Engineer: The target is a bacterial ABM domain-containing protein, with this sequence: MILEVAILDVKPSLTAEFEIAFKTASEIISSMPGYISLELQRCIEDTNRYILLVQWQSLEDHTIGFRQSPKYEEWRALLHHFYDPFPTVQHYQLVM

The starting nanobody, numbered sequentially along its chain, is: EVQLVESGGGLVQAGGSLRLSCVASGIISSKYGMAWYRQPPGNERDWVATIAGDAPGYADSVKGRFTVSRDNAKNTLYLQMNSLEPEDTATYYCWDYGRKIWGQGTLVTVSS

Backbone model:
Amino acid sequence: MILEVAILDVKPSLTAEFEIAFKTASEIISSMPGYISLELQRCIEDTNRYILLVQWQSLEDHTIGFRQSPKYEEWRALLHHFYDPFPTVQHYQLVM
Amino acid sequence: EVQLVESGGGLVQAGGSLRLSCVASGIISSKYGMAWYRQPPGNERDWVATIAGDAPGYADSVKGRFTVSRDNAKNTLYLQMNSLEPEDTATYYCWDYGRKIWGQGTLVTVSS
């Protein structure tokens, strides 16, 4: 299992709209081969900041399967206008 | 009750243009986004374009040829389709992400 992690900085006036749009977008990513689970958590200290945590069966299920699919383009169309700056994405494997 | 009604489909020659409209019967298109999908004969519905807020997004197969826009005063979503190809032949559907409703569809046929 591989953990996808992204810190999402949402434009300050748009957090309520972002959360509703994200609910719709999560249906897209949850349909992908190799998807396991997703969490979206909101930062307590900075209420415009979120962490996205997605579990994948493999790195390639995310980086190739999802990221190179038409489903990813639709995902971007729903969500990317909320971000400033655009997030970087990193992948983690379990150590302990 | 909100309904979505598409119009503007028809028969067009390859290389031609069409403009599709989708009118919402109630107040407000969803501010969380609206989309165009298409269903080619005998195939599943495919995503074409989304507009969320002021940001349009497009499937690779239509980038540079199609433009999605909306007029909130008229509760209308548009799809301008240029440089049409026979592969664009499909029933085109309007989708409201917020209300999760489909329109009835409008048929576009592109002849070679």

Analyst: All structures and outcomes here are computed, and none has been confirmed by experiment.

Engineer: What happens with Ala52→Gly and Tyr58→Ser, both in the binder's CDR2?

Analyst: Computed binding goes down. Ala52 grazes the target's Ala77, Leu78 and His81, while Tyr58 has no consistent contact. With both side chains trimmed, the binder has no reliable placement. The loop may lose support, but the two effects can't be separated.

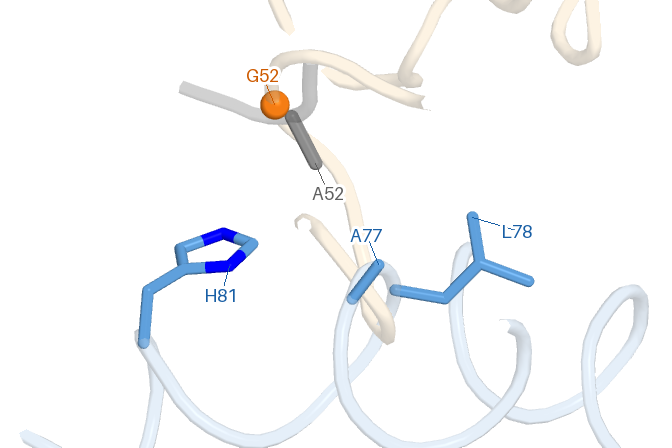
Ala52→Gly overlaid on the parent's pose near target Ala77, Leu78 and His81, with the old side chain gray, the new orange and target residues blue. These views use one predicted model apiece and draw its polar contacts as dashes; the discussion ignores those that don't recur across predictions.

Engineer: How about Gly33→Pro in CDR1?

Analyst: It is predicted to strengthen binding. Glycine makes no lasting contact, whereas proline rests against the target's Leu78. Its ring offers a nonpolar surface suited to leucine and may also stiffen the loop. This design becomes the parent sequence.

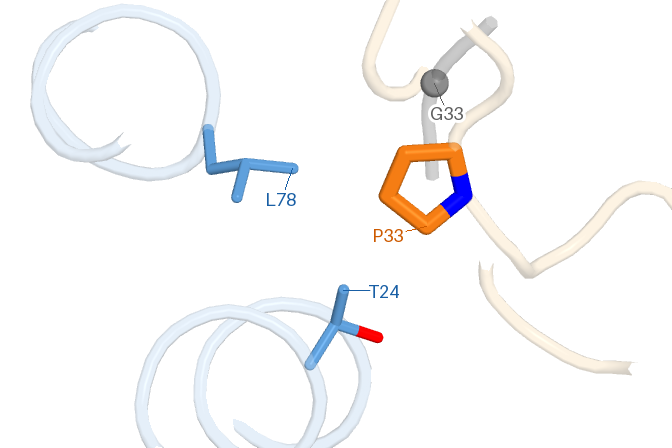
Gly33→Pro beside target Thr24 and Leu78.

Engineer: And Lys100→Ala in CDR3?

Analyst: That scores far below the parent sequence. Lys100 forms a salt bridge with the target's Glu27. Alanine has neither the charge nor the reach for it, and no dependable pose emerges, suggesting that the pair helps position the binder.

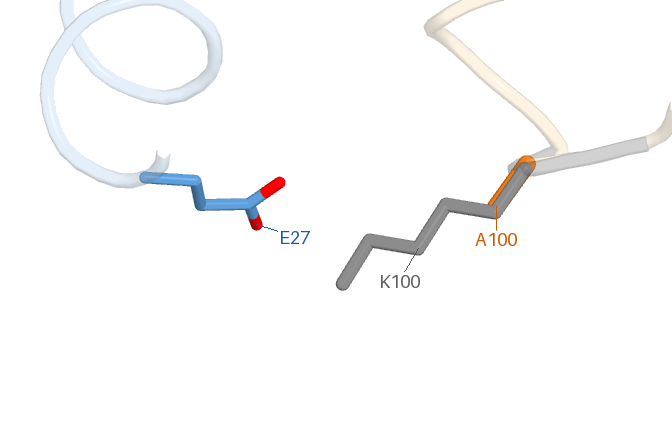
Lys100→Ala overlaid on the parent's pose, with target Glu27.

Engineer: What if Pro33→Ala is combined with Lys100→Asn?

Analyst: Computed binding drops sharply. The design gives up both the proline against target Leu78 and the charge paired with target Glu27, and its placement becomes uncertain. Asparagine is polar but short and neutral, so it cannot form a salt bridge. Either mutation could account for the drop.

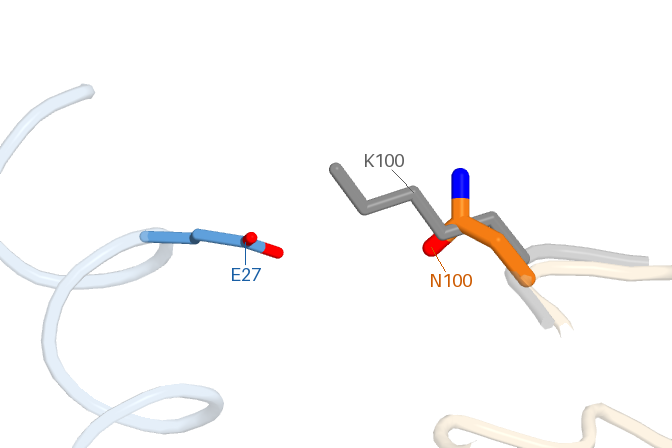
Lys100→Asn overlaid on the parent's pose, with target Glu27.

Engineer: What does Tyr97→Glu do in CDR3?

Analyst: It is predicted to weaken binding greatly. Tyr97 lies against the target's Thr24, Glu74 and Leu78 and hydrogen-bonds to Glu74. With glutamate, no convincing complex forms. Losing the ring probably matters, and a negative charge near that glutamate may add repulsion.

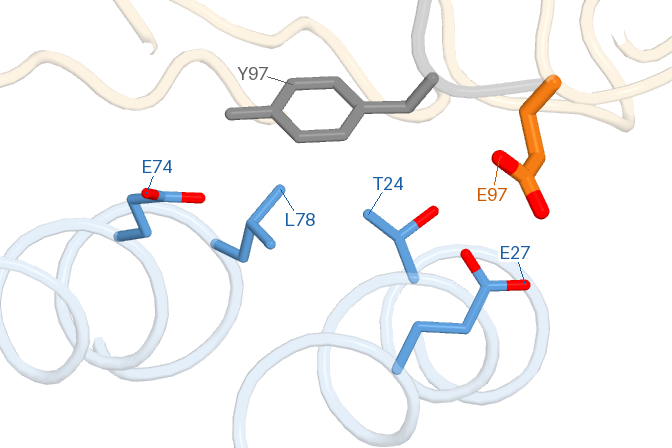
Tyr97→Glu among target Thr24, Glu27, Glu74 and Leu78.

Engineer: How does Gly57→Met in CDR2 fare?

Analyst: It scores well below the parent sequence, by a wide margin. Gly57 just brushes the target's Ala77, and methionine leaves the pose unresolved. There may be no room for a side chain, or the loop may need a backbone shape that glycine adopts most easily.

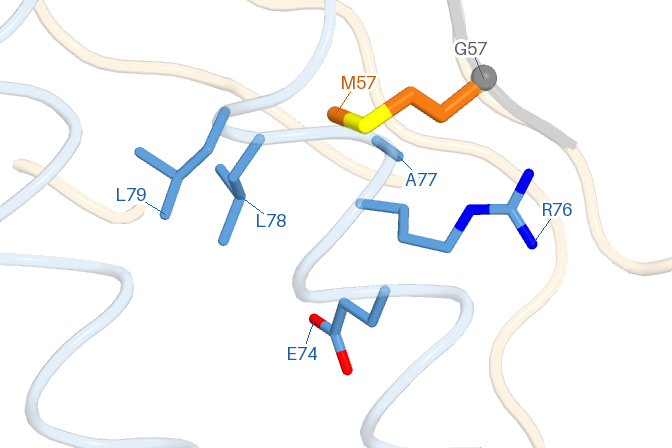
Gly57→Met overlaid on the parent's pose, with target Glu74, Arg76, Ala77, Leu78 and Leu79.

Engineer: What about Pro33→Ala by itself?

Analyst: Computed binding goes down steeply. The proline that meets target Leu78 is gone, and the binder has no trustworthy pose even with Lys100 intact. In this sequence, a methyl group apparently can't replace the ring's contact or its restraint on the backbone.

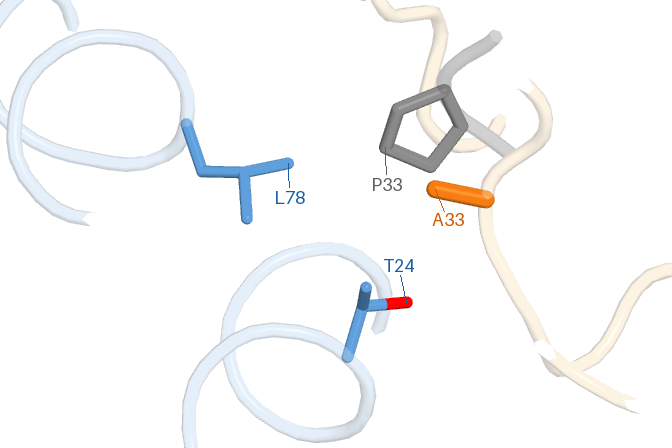
Pro33→Ala beside target Thr24 and Leu78.

Engineer: Suppose Tyr32→Lys in CDR1 comes with Ala59→Trp in CDR2.

Analyst: The pair is predicted to weaken binding severely. In the parent sequence, Tyr32 leans on the target's Ile20 and Ala59 skims its Glu73. The new design has no settled placement. Lysine brings charge to a nonpolar contact and tryptophan adds considerable bulk, but neither can be singled out.

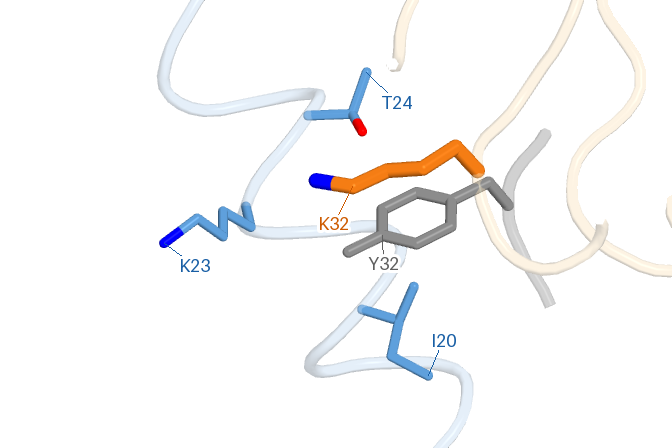
Tyr32→Lys near target Ile20, Lys23 and Thr24.

Engineer: And Gly53→Ser with Gly57→Tyr, both in CDR2?

Analyst: Computed binding falls a long way. Gly53 has no regular partner on the target, Gly57 sits lightly against target Ala77, and replacing both leaves no credible pose. This fits the methionine result at position 57, although Ser53 could also contribute.

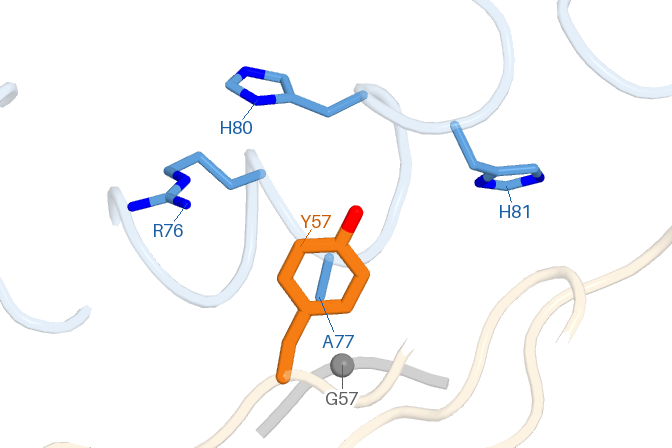
Gly57→Tyr near target Arg76, Ala77, His80 and His81.

Engineer: What comes of Tyr32→Asn together with Asp54→Ser in CDR2?

Analyst: The design scores about level with the parent sequence, which is kept. Asn32 only grazes the target's Ile20, where tyrosine sits firmly, and position 54 has no stable contact either way. Meanwhile, the binder's Pro33 gains contact with target Ala21, and its Ala52 settles against target Leu78 and makes a backbone hydrogen bond to target His81. Those gains may offset the lost ring.

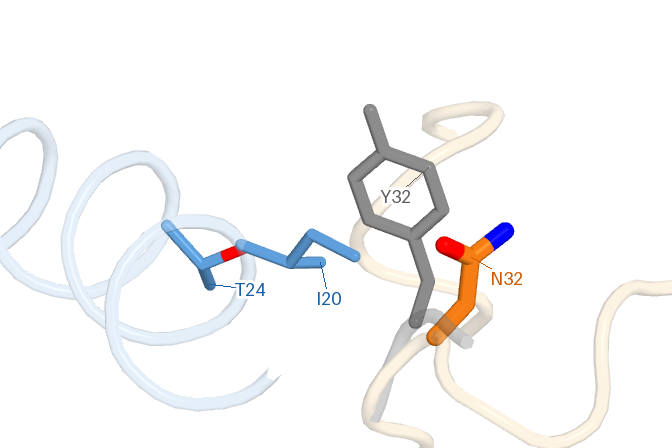
Tyr32→Asn beside target Ile20 and Thr24.

Engineer: How does Gly57→Ser do alone?

Analyst: It is predicted to weaken binding drastically. Even this small side chain, replacing the glycine beside target Ala77, leaves the binder without a reliable pose. Serine, methionine and tyrosine designs all fare alike, which points to a very tight space or a need for glycine's backbone freedom.

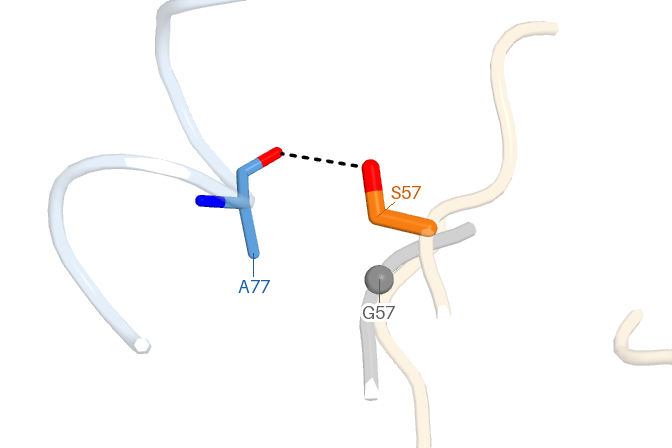
Gly57→Ser next to target Ala77.

Engineer: What about pairing Tyr32→Asn with Pro33→Ala?

Analyst: Computed binding is essentially unchanged, and the parent sequence stays. Asn32 has no steady contact, the binder's Lys31 also loses its hold on target Ile20, and Ala33 only brushes target Leu78. Since Pro33→Ala alone scores far lower, Asn32 appears to compensate for it. The contacts don't explain how, but the value of proline evidently depends on its neighbor.

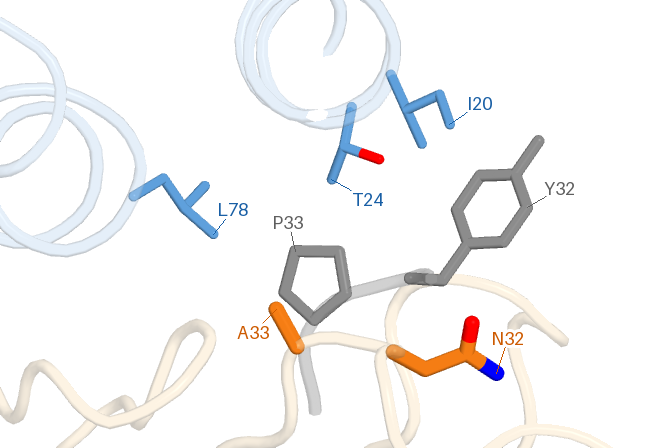
Pro33→Ala and Tyr32→Asn with target Ile20, Thr24 and Leu78.

Engineer: Back in CDR3, what does Tyr97→Lys give?

Analyst: It scores far below the parent sequence. Lysine could in principle pair with the target's Glu74, but no dependable complex emerges. A thin, flexible chain is probably a poor substitute for a ring that spans target Thr24, Glu74 and Leu78, whichever charge it carries.

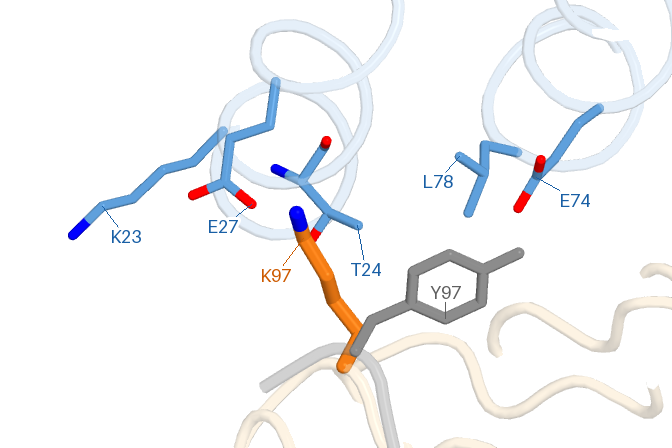
Tyr97→Lys overlaid on the parent's pose, with target Lys23, Thr24, Glu27, Glu74 and Leu78.

Engineer: And Tyr97→Val?

Analyst: Computed binding goes down heavily, and the pose is again uncertain. Valine is nonpolar, which should suit the target's Leu78, but it is much shorter than tyrosine and cannot supply the hydrogen bond to target Glu74.

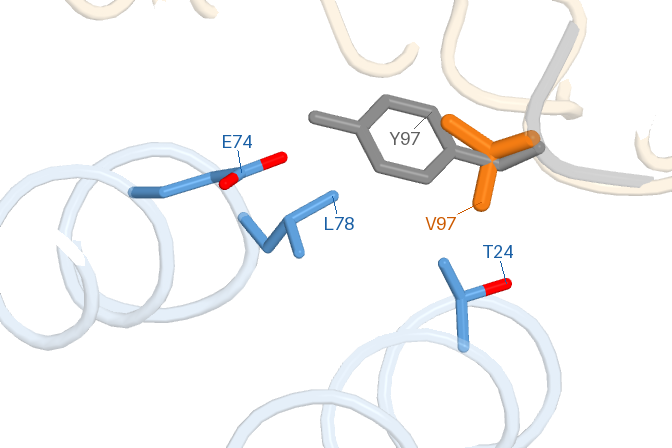
Tyr97→Val overlaid on the parent's pose, with target Thr24, Glu74 and Leu78.

Engineer: What about Tyr97→Leu?

Analyst: A large loss of binding is predicted, with no clear placement. Leucine reaches farther than valine but still lacks the flat ring and the hydroxyl that bonds to target Glu74. The site seems to want tyrosine's combination of shape and polarity, though these replacements don't show which matters more.

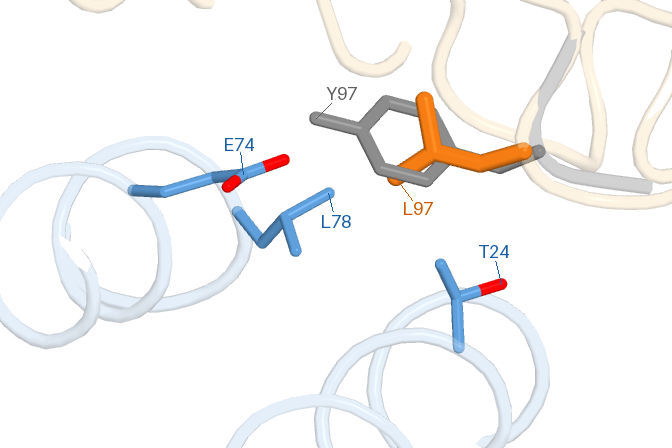
Tyr97→Leu overlaid on the parent's pose, with target Thr24, Glu74 and Leu78.

Engineer: How do Ala52→Val and Ala55→Ser fare together in CDR2?

Analyst: Computed binding goes up. Where Ala52 only skims the target's Ala77, Leu78 and His81, valine nestles against Leu78, His81 and Phe82. Position 55 rests on target His81 as either alanine or serine. A branched side chain filling a largely nonpolar patch is a plausible explanation, but serine's share isn't isolated. Both mutations enter the parent sequence.

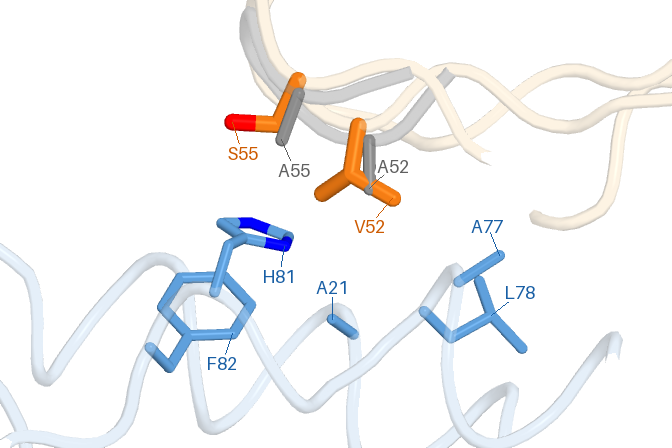
Ala52→Val and Ala55→Ser with target Ala21, Ala77, Leu78, His81 and Phe82.

Engineer: What is the effect of Gly98→Val in CDR3?

Analyst: It scores above the parent sequence. Glycine has no consistent contact, while valine lightly touches the target's Ile20. The two nonpolar side chains suit each other, but so faint a contact may not be the whole explanation, and valine might also steady the loop beside the binder's Tyr97. This mutation is carried forward.

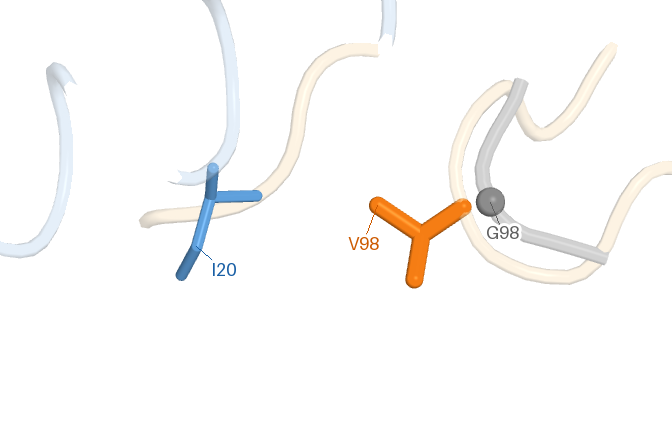
Gly98→Val beside target Ile20.

Engineer: And Ala59→Gly in CDR2?

Analyst: Computed binding stays about the same. Alanine's marginal contact with the target's Glu73 disappears with glycine, suggesting that the methyl group contributes little. The parent sequence keeps Ala59.

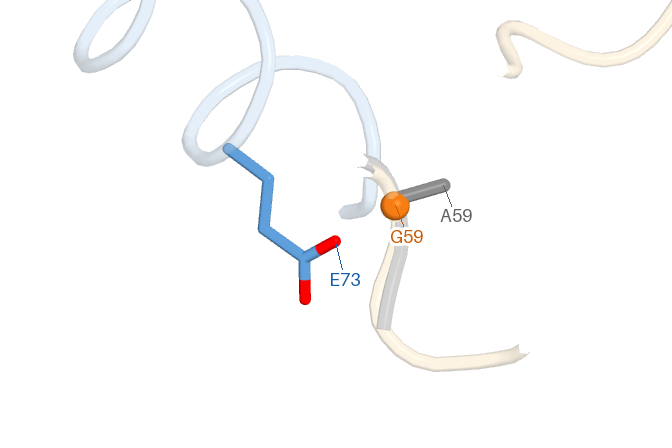
Ala59→Gly near target Glu73.

Engineer: Which design comes out best overall?

Analyst: The one carrying Gly33→Pro, Ala52→Val, Ala55→Ser and Gly98→Val. It scores far above the starting nanobody, and its interface is predicted with confidence. Its sequence is: EVQLVESGGGLVQAGGSLRLSCVASGIISSKYPMAWYRQPPGNERDWVATIVGDSPGYADSVKGRFTVSRDNAKNTLYLQMNSLEPEDTATYYCWDYVRKIWGQGTLVTVSS

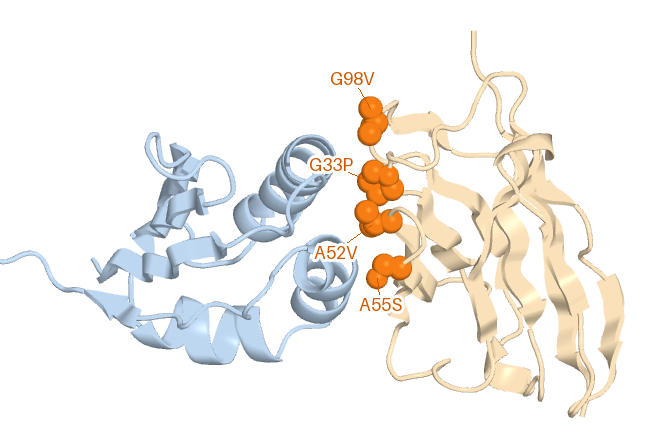
The whole final complex, with the target pale blue, the binder pale orange and side chains that differ from the start as orange spheres.

Engineer: So what does this target want from a binder?

Analyst: The predictions favor nonpolar coverage of a helical surface around the target's Leu78, supported by specific polar pairs. On the binder, that means tyrosine at 97, spanning target Thr24, Glu74 and Leu78 with a hydrogen bond to Glu74, and a long, positive side chain at 100 for target Glu27. They also favor proline at 33 against target Leu78, valine at 52 with serine at 55 around target His81, and valine at 98 near target Ile20.

The modelled interface also uses the binder's Tyr37, hydrogen-bonded to target Glu74, and its Trp47 and Thr50 against target Ala77, though none of these is varied. The binder's Asp60 and Lys63 lie near like charges, target Glu73 and Arg76 respectively, with unknown effect.

The predictions argue against replacing the binder's Gly57, neutralizing Lys100, or exchanging Tyr97 for a charged or aliphatic residue. Position 59 accepts alanine or glycine, and position 32 accepts asparagine in the combinations tried, but alanine at 33 is best avoided while Tyr32 remains.